The starting design was an antibody Fv modelled against a DUF4189 domain-containing protein from Pseudomonadota. Its VH loops lay across a target helix and the neighbouring strands, with VL touching one side of the site.

Target: METRWGAIATDKESGKVGIFGDMTTRRKAETGAIAQCQRKGGADCKLQLTYYNQCGVLAWGSGKMSTASAPTLEEASELALNECERVGKDCEIFFSDCSYAKKVR

Starting design: VH: EVQLVESGGGLVKPGGSLKLSCAASGFTFSLYHMSWVRQTPEKRLEWVAMIRRRKGKTYYPDSVKGRFTISRDNAKNTLYLQMSSLRSEDTAMYYCARQQRIRGFGYWGQGTLVTVSA VL: DIQMTQSPASQSASLGESVTITCLASQTIGKYLAWYQQKPGKSPQLLIYAADNLADGVPSRFSGSGSGTKFSFKISSLQAEDFVSYYCQQSYSGISTFGGGTKLEIK

All structures and binding effects here were computed, not measured. Numbering runs sequentially along each chain, not by an antibody scheme, and residues without a VH or VL label belong to the target. Each candidate was built on the best design so far, the reference, and compared with it.

The first candidate combined VH R54->D and VH R103->Y. The former arginine had a salt bridge to E78, while the latter lay against F94 and F95 and hydrogen-bonded to the F94 backbone. Computed binding went down. Tyrosine kept the hydrogen bond but lost the packing, and aspartate found no lasting partner, plausibly repelled by E78.

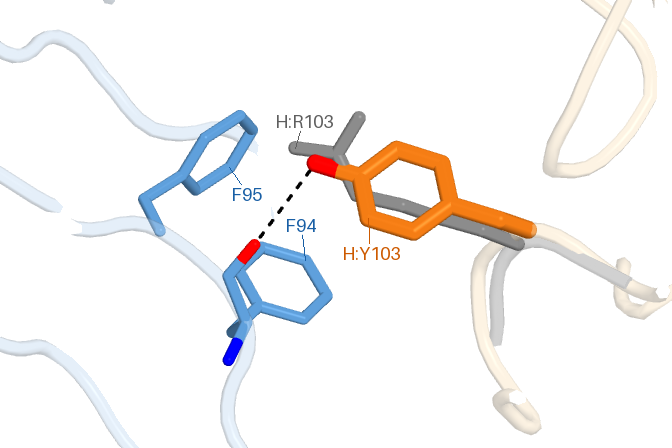
VH R103->Y beside F94 and F95, with the old side chain gray, the new one orange and target residues blue. Each close-up shows one of several predicted models, with close polar atoms joined by dashes; a bond that most other predictions lack is treated as absent in the text.

Next came VH L31->Y and VH R101->L. The original leucine rested on L81 and I93, and the arginine bonded to E92 through its backbone. Computed binding fell sharply. The antibody could not be placed reliably, leaving no contacts to explain why.

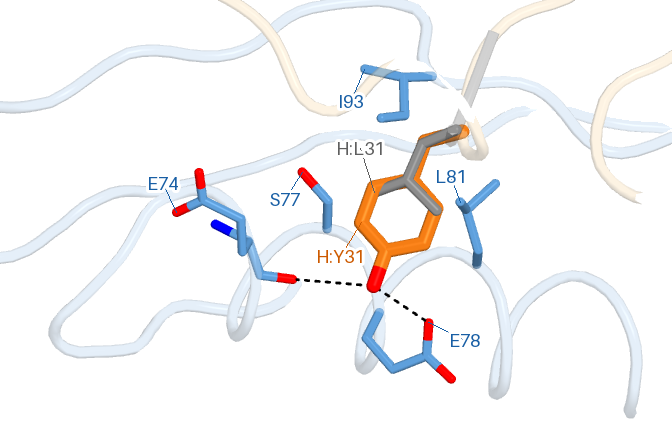
VH L31->Y with E74, S77, E78, L81 and I93.

VH R52->Y and VH R101->T replaced the salt-bridge partner of D90 and a backbone partner of E92. The pair lowered computed binding. Threonine kept the backbone bond and added another hydrogen bond to E92, but tyrosine offered D90 only a neutral hydrogen bond. Losing the charge pair may have hurt, as may the loss of a nearby bond from VH R53 to C91.

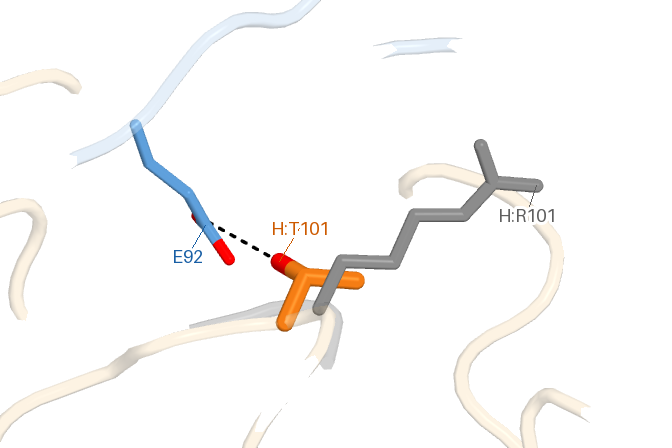
VH R101->T next to E92.

VH L31->M and VH I102->K changed two hydrophobic residues, one touching L81 and I93, the other W60 and F94. Computed binding held about level, and the reference stayed. Methionine moved onto E78, while lysine preserved the isoleucine's contacts, probably by laying its long carbon chain against the rings.

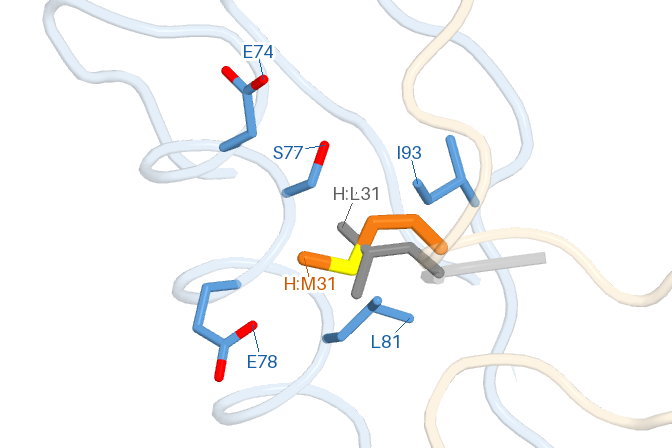
VH L31->M near E78, L81 and I93.

The single substitution VL D52->V replaced an aspartate paired with K16. Computed binding dropped. Valine made no persistent target contact, suggesting that this salt bridge contributed even though most of the interface belonged to VH.

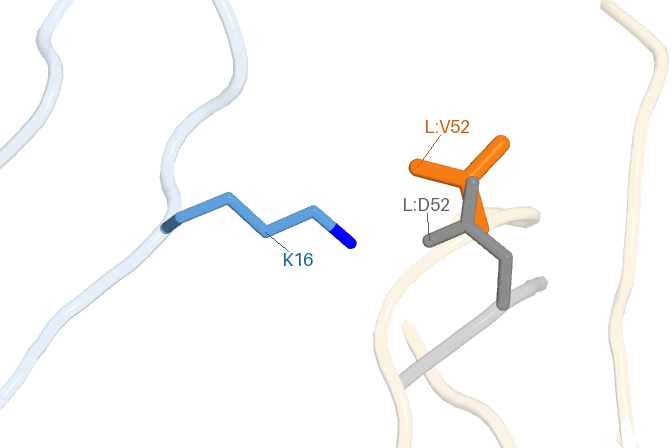
VL D52->V beside K16.

VH Y32->R came with VH R53->F. The tyrosine had touched I93, and the arginine had rested on L81, paired with E85 and bonded to the C91 backbone. This candidate also sent computed binding down. Phenylalanine retained only the L81 contact, and the new arginine merely grazed I93 and S96. VH R52 picked up E85, apparently too little to offset the lost bonds and packing.

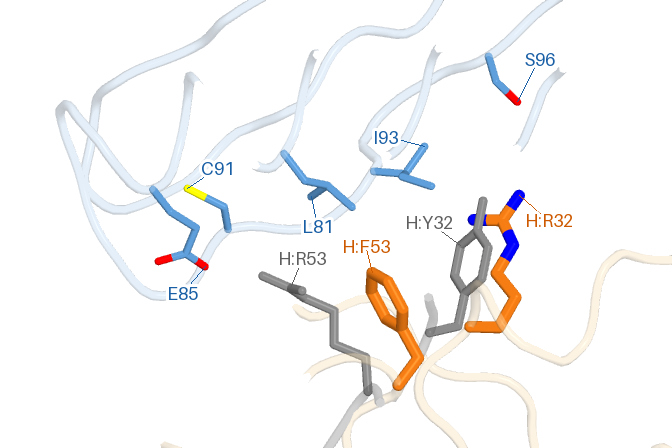
VH R53->F and VH Y32->R with L81, E85, C91, I93 and S96.

VH Q100->N shortened a residue that leaned on E92 and hydrogen-bonded to the I93 backbone. Computed binding went up, making this the reference. Asparagine kept the bond but gave up the E92 packing, and VL Y49 eased away from F94. The contacts offered no clear explanation, though a shorter amide may hold the same bond with less flexibility to lose.

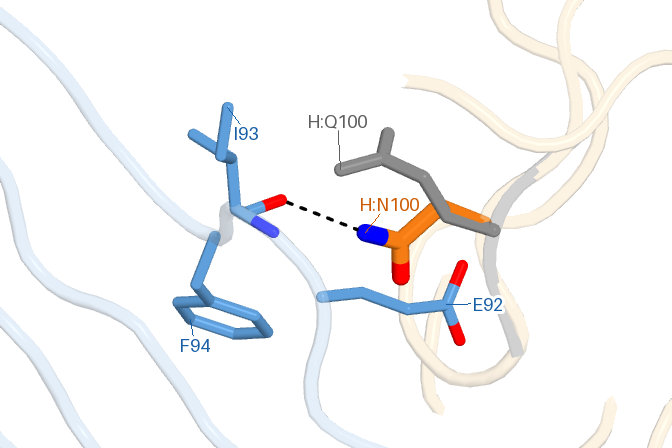
VH Q100->N alongside E92, I93 and F94.

On that background, VH L31->F and VH R52->K altered the leucine now touching E78, L81 and I93, and the arginine paired with D90. Computed binding hardly moved, and neither was kept. Lysine maintained the salt bridge, while phenylalanine additionally reached E74 and S77. A wider footprint did not by itself mean a better prediction.

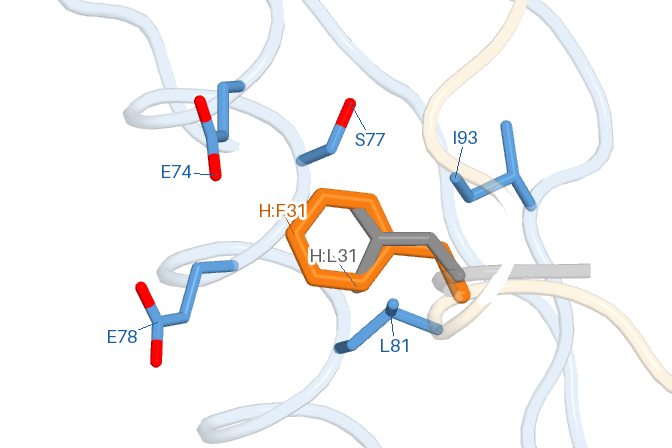
VH L31->F among E74, S77, E78, L81 and I93.

VH R103->L and VL Y49->L both faced F94 and F95, which the arginine engaged closely and the tyrosine only brushed. A steep fall in computed binding followed. No dependable bound arrangement emerged, so any link to leucine's inability to form side-chain hydrogen bonds remained a guess.

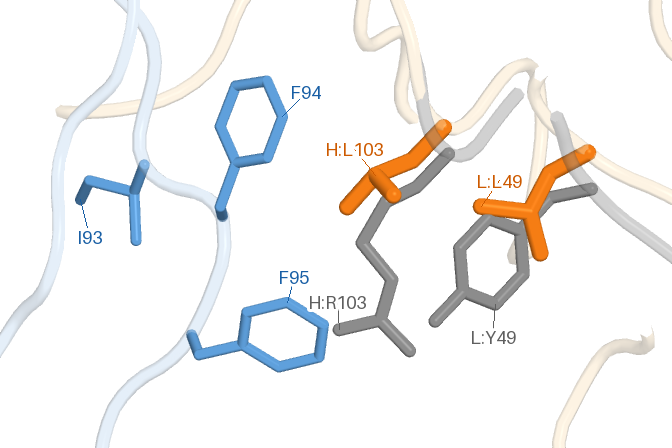
VH R103->L and VL Y49->L by I93, F94 and F95.

VH L31->M returned, this time with VH I102->V. The old residues touched E78, L81 and I93, and W60 and F94, respectively. Computed binding declined. Methionine settled against E74, S77 and I93, and VH R54 lost its bridge to E78. Valine still met both rings, perhaps less fully than the larger isoleucine or lysine, but its effect was not isolated.

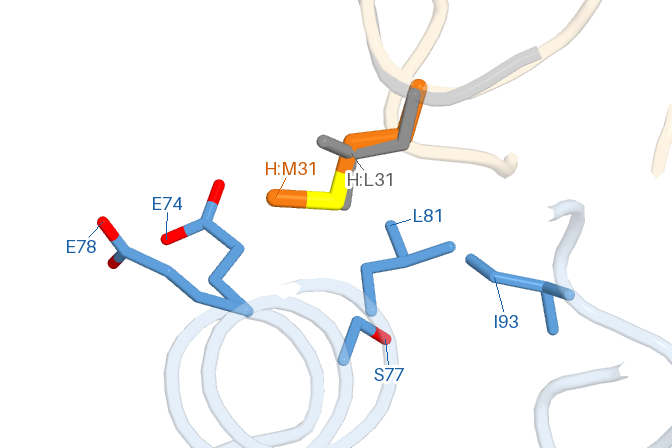
VH L31->M with E74, S77, E78, L81 and I93.

Another candidate joined VH Y32->H, at the I93 contact, to VH R103->Y, where arginine engaged F94 and F95. Computed binding went down by a wide margin. Histidine still touched I93, but the new tyrosine kept only packing against F94. The missing backbone bond and F95 contact were plausible causes.

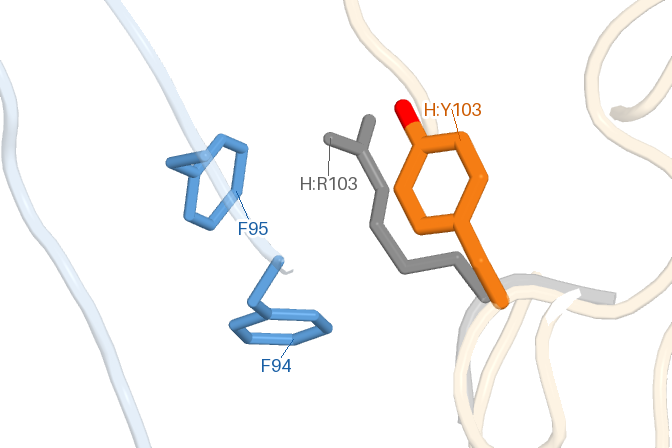
VH R103->Y against F94 and F95.

VH S30->H and VH R101->K changed a serine with no regular target partner and the arginine whose backbone bonded to E92. Computed binding rose, and both entered the reference. Histidine formed a hydrogen bond to E74, while lysine preserved the backbone bond and positive charge. The new link to the helix may have helped, although the credit belonged to the pair.

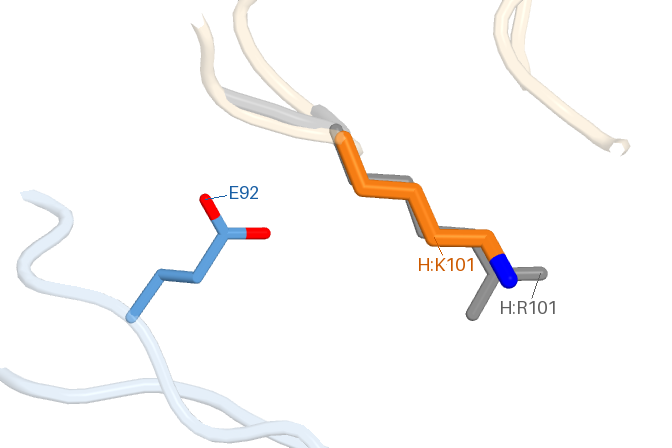
VH R101->K beside E92.

VH R53->Y and VH R103->L then replaced two arginines, one contacting L81, E85 and C91, the other F94 and F95. The result was lower computed binding. Tyrosine packed broadly and hydrogen-bonded to E85, but without a salt bridge, and leucine touched only F94. Both bonds to the target backbone disappeared, which probably contributed.

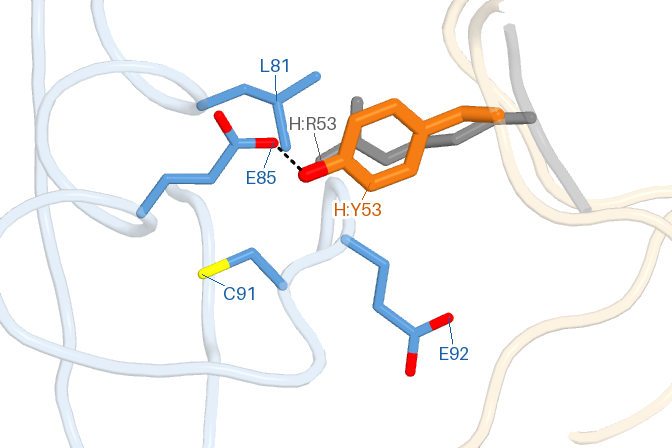
VH R53->Y with L81, E85, C91 and E92.

VH N100->S and VH K101->Y swapped residues bonded to the I93 backbone and to E92, respectively. Computed binding decreased. Serine bonded to E92 instead of I93, while tyrosine kept the existing backbone bond and leaned on E92. Extra contact with that glutamate seemingly could not replace the I93 bond or the positive charge.

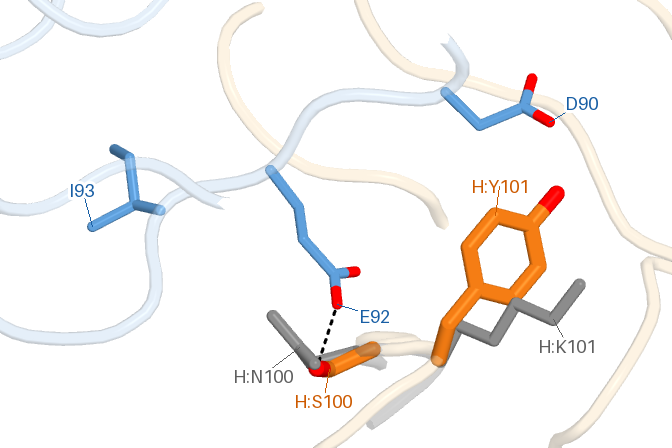
VH K101->Y and VH N100->S near D90, E92 and I93.

VH T28->L and VH Q99->R involved a threonine resting on E74 and a glutamine that scarcely reached E92. Together they raised computed binding and were carried forward. Leucine covered L73 as well as E74, while arginine stayed at the fringe of E92. Added hydrophobic contact could account for the gain, as could longer-range attraction to this acidic surface.

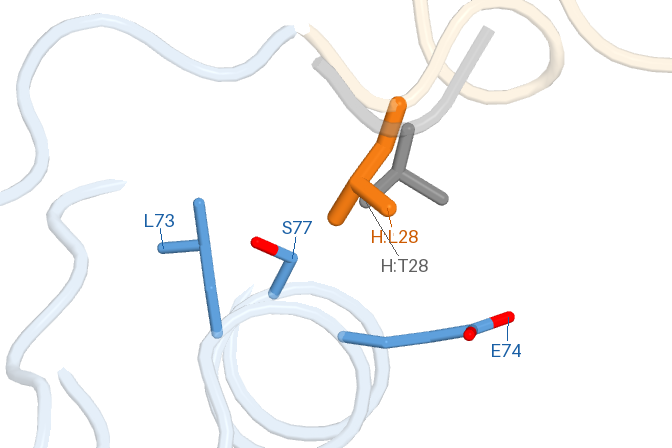
VH T28->L beside L73, E74 and S77.

VH H30->R and VH L31->I changed the histidine bonded to E74 and the leucine lying on L81 and I93. Computed binding dropped steeply. Arginine formed salt bridges with E74 and E78, but isoleucine lost L81. Its branching near the backbone may have fitted poorly, though either substitution could have been responsible.

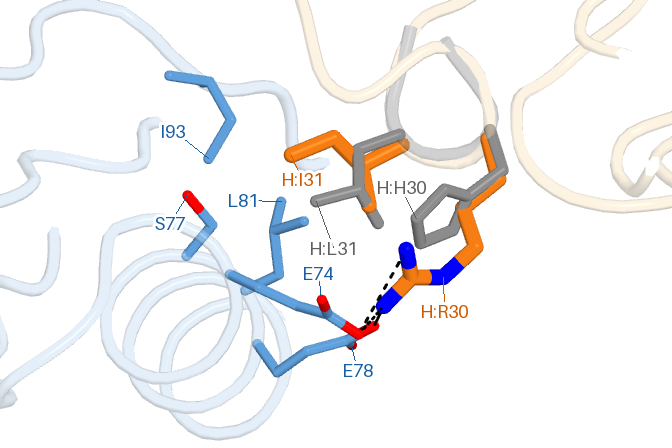
VH L31->I and VH H30->R with E74, S77, E78, L81 and I93.

The best design overall carried VH T28->L, VH S30->H, VH Q99->R, VH Q100->N and VH R101->K. Its computed binding was far above the start's, and its interface was modelled with confidence.

Final design: VH: EVQLVESGGGLVKPGGSLKLSCAASGFLFHLYHMSWVRQTPEKRLEWVAMIRRRKGKTYYPDSVKGRFTISRDNAKNTLYLQMSSLRSEDTAMYYCARRNKIRGFGYWGQGTLVTVSA VL: DIQMTQSPASQSASLGESVTITCLASQTIGKYLAWYQQKPGKSPQLLIYAADNLADGVPSRFSGSGSGTKFSFKISSLQAEDFVSYYCQQSYSGISTFGGGTKLEIK

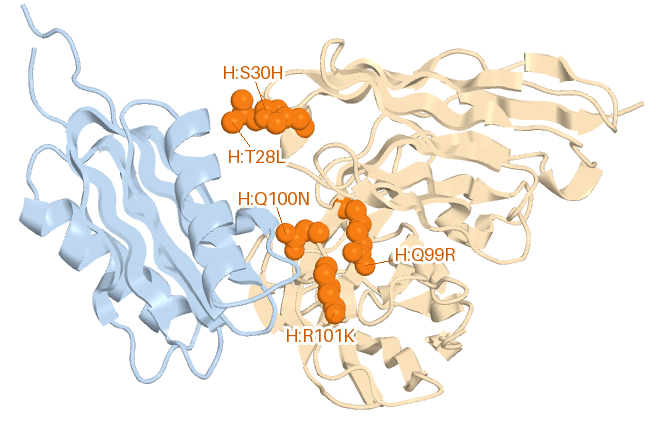
The final complex, with the target pale blue, the binder pale orange and side chains that differ from the start as orange spheres.

For this target, the predictions favored complementary charges: VH R52, VH R53 and VH R54 facing D90, E85 and E78, and VL D52 facing K16. Along the strand, they favored a short amide at VH 100 bonding to the I93 backbone, a positive residue at VH 101, enough carbon chain at VH 102 to cover W60 and F94, and arginine at VH 103 for both packing and backbone bonding. Around the helix, the preferred combination had leucines at VH 28 and VH 31 and a hydrogen-bonding histidine at VH 30, with VH Y32 resting on nearby I93.

Most of these preferences came from paired substitutions, with only VH 100 and VL 52 tested alone. The predictions argued against trading the salt-bridging residues or VH R103 for uncharged side chains, placing an acid opposite E78, or giving up bonds to the target backbone for extra contacts elsewhere.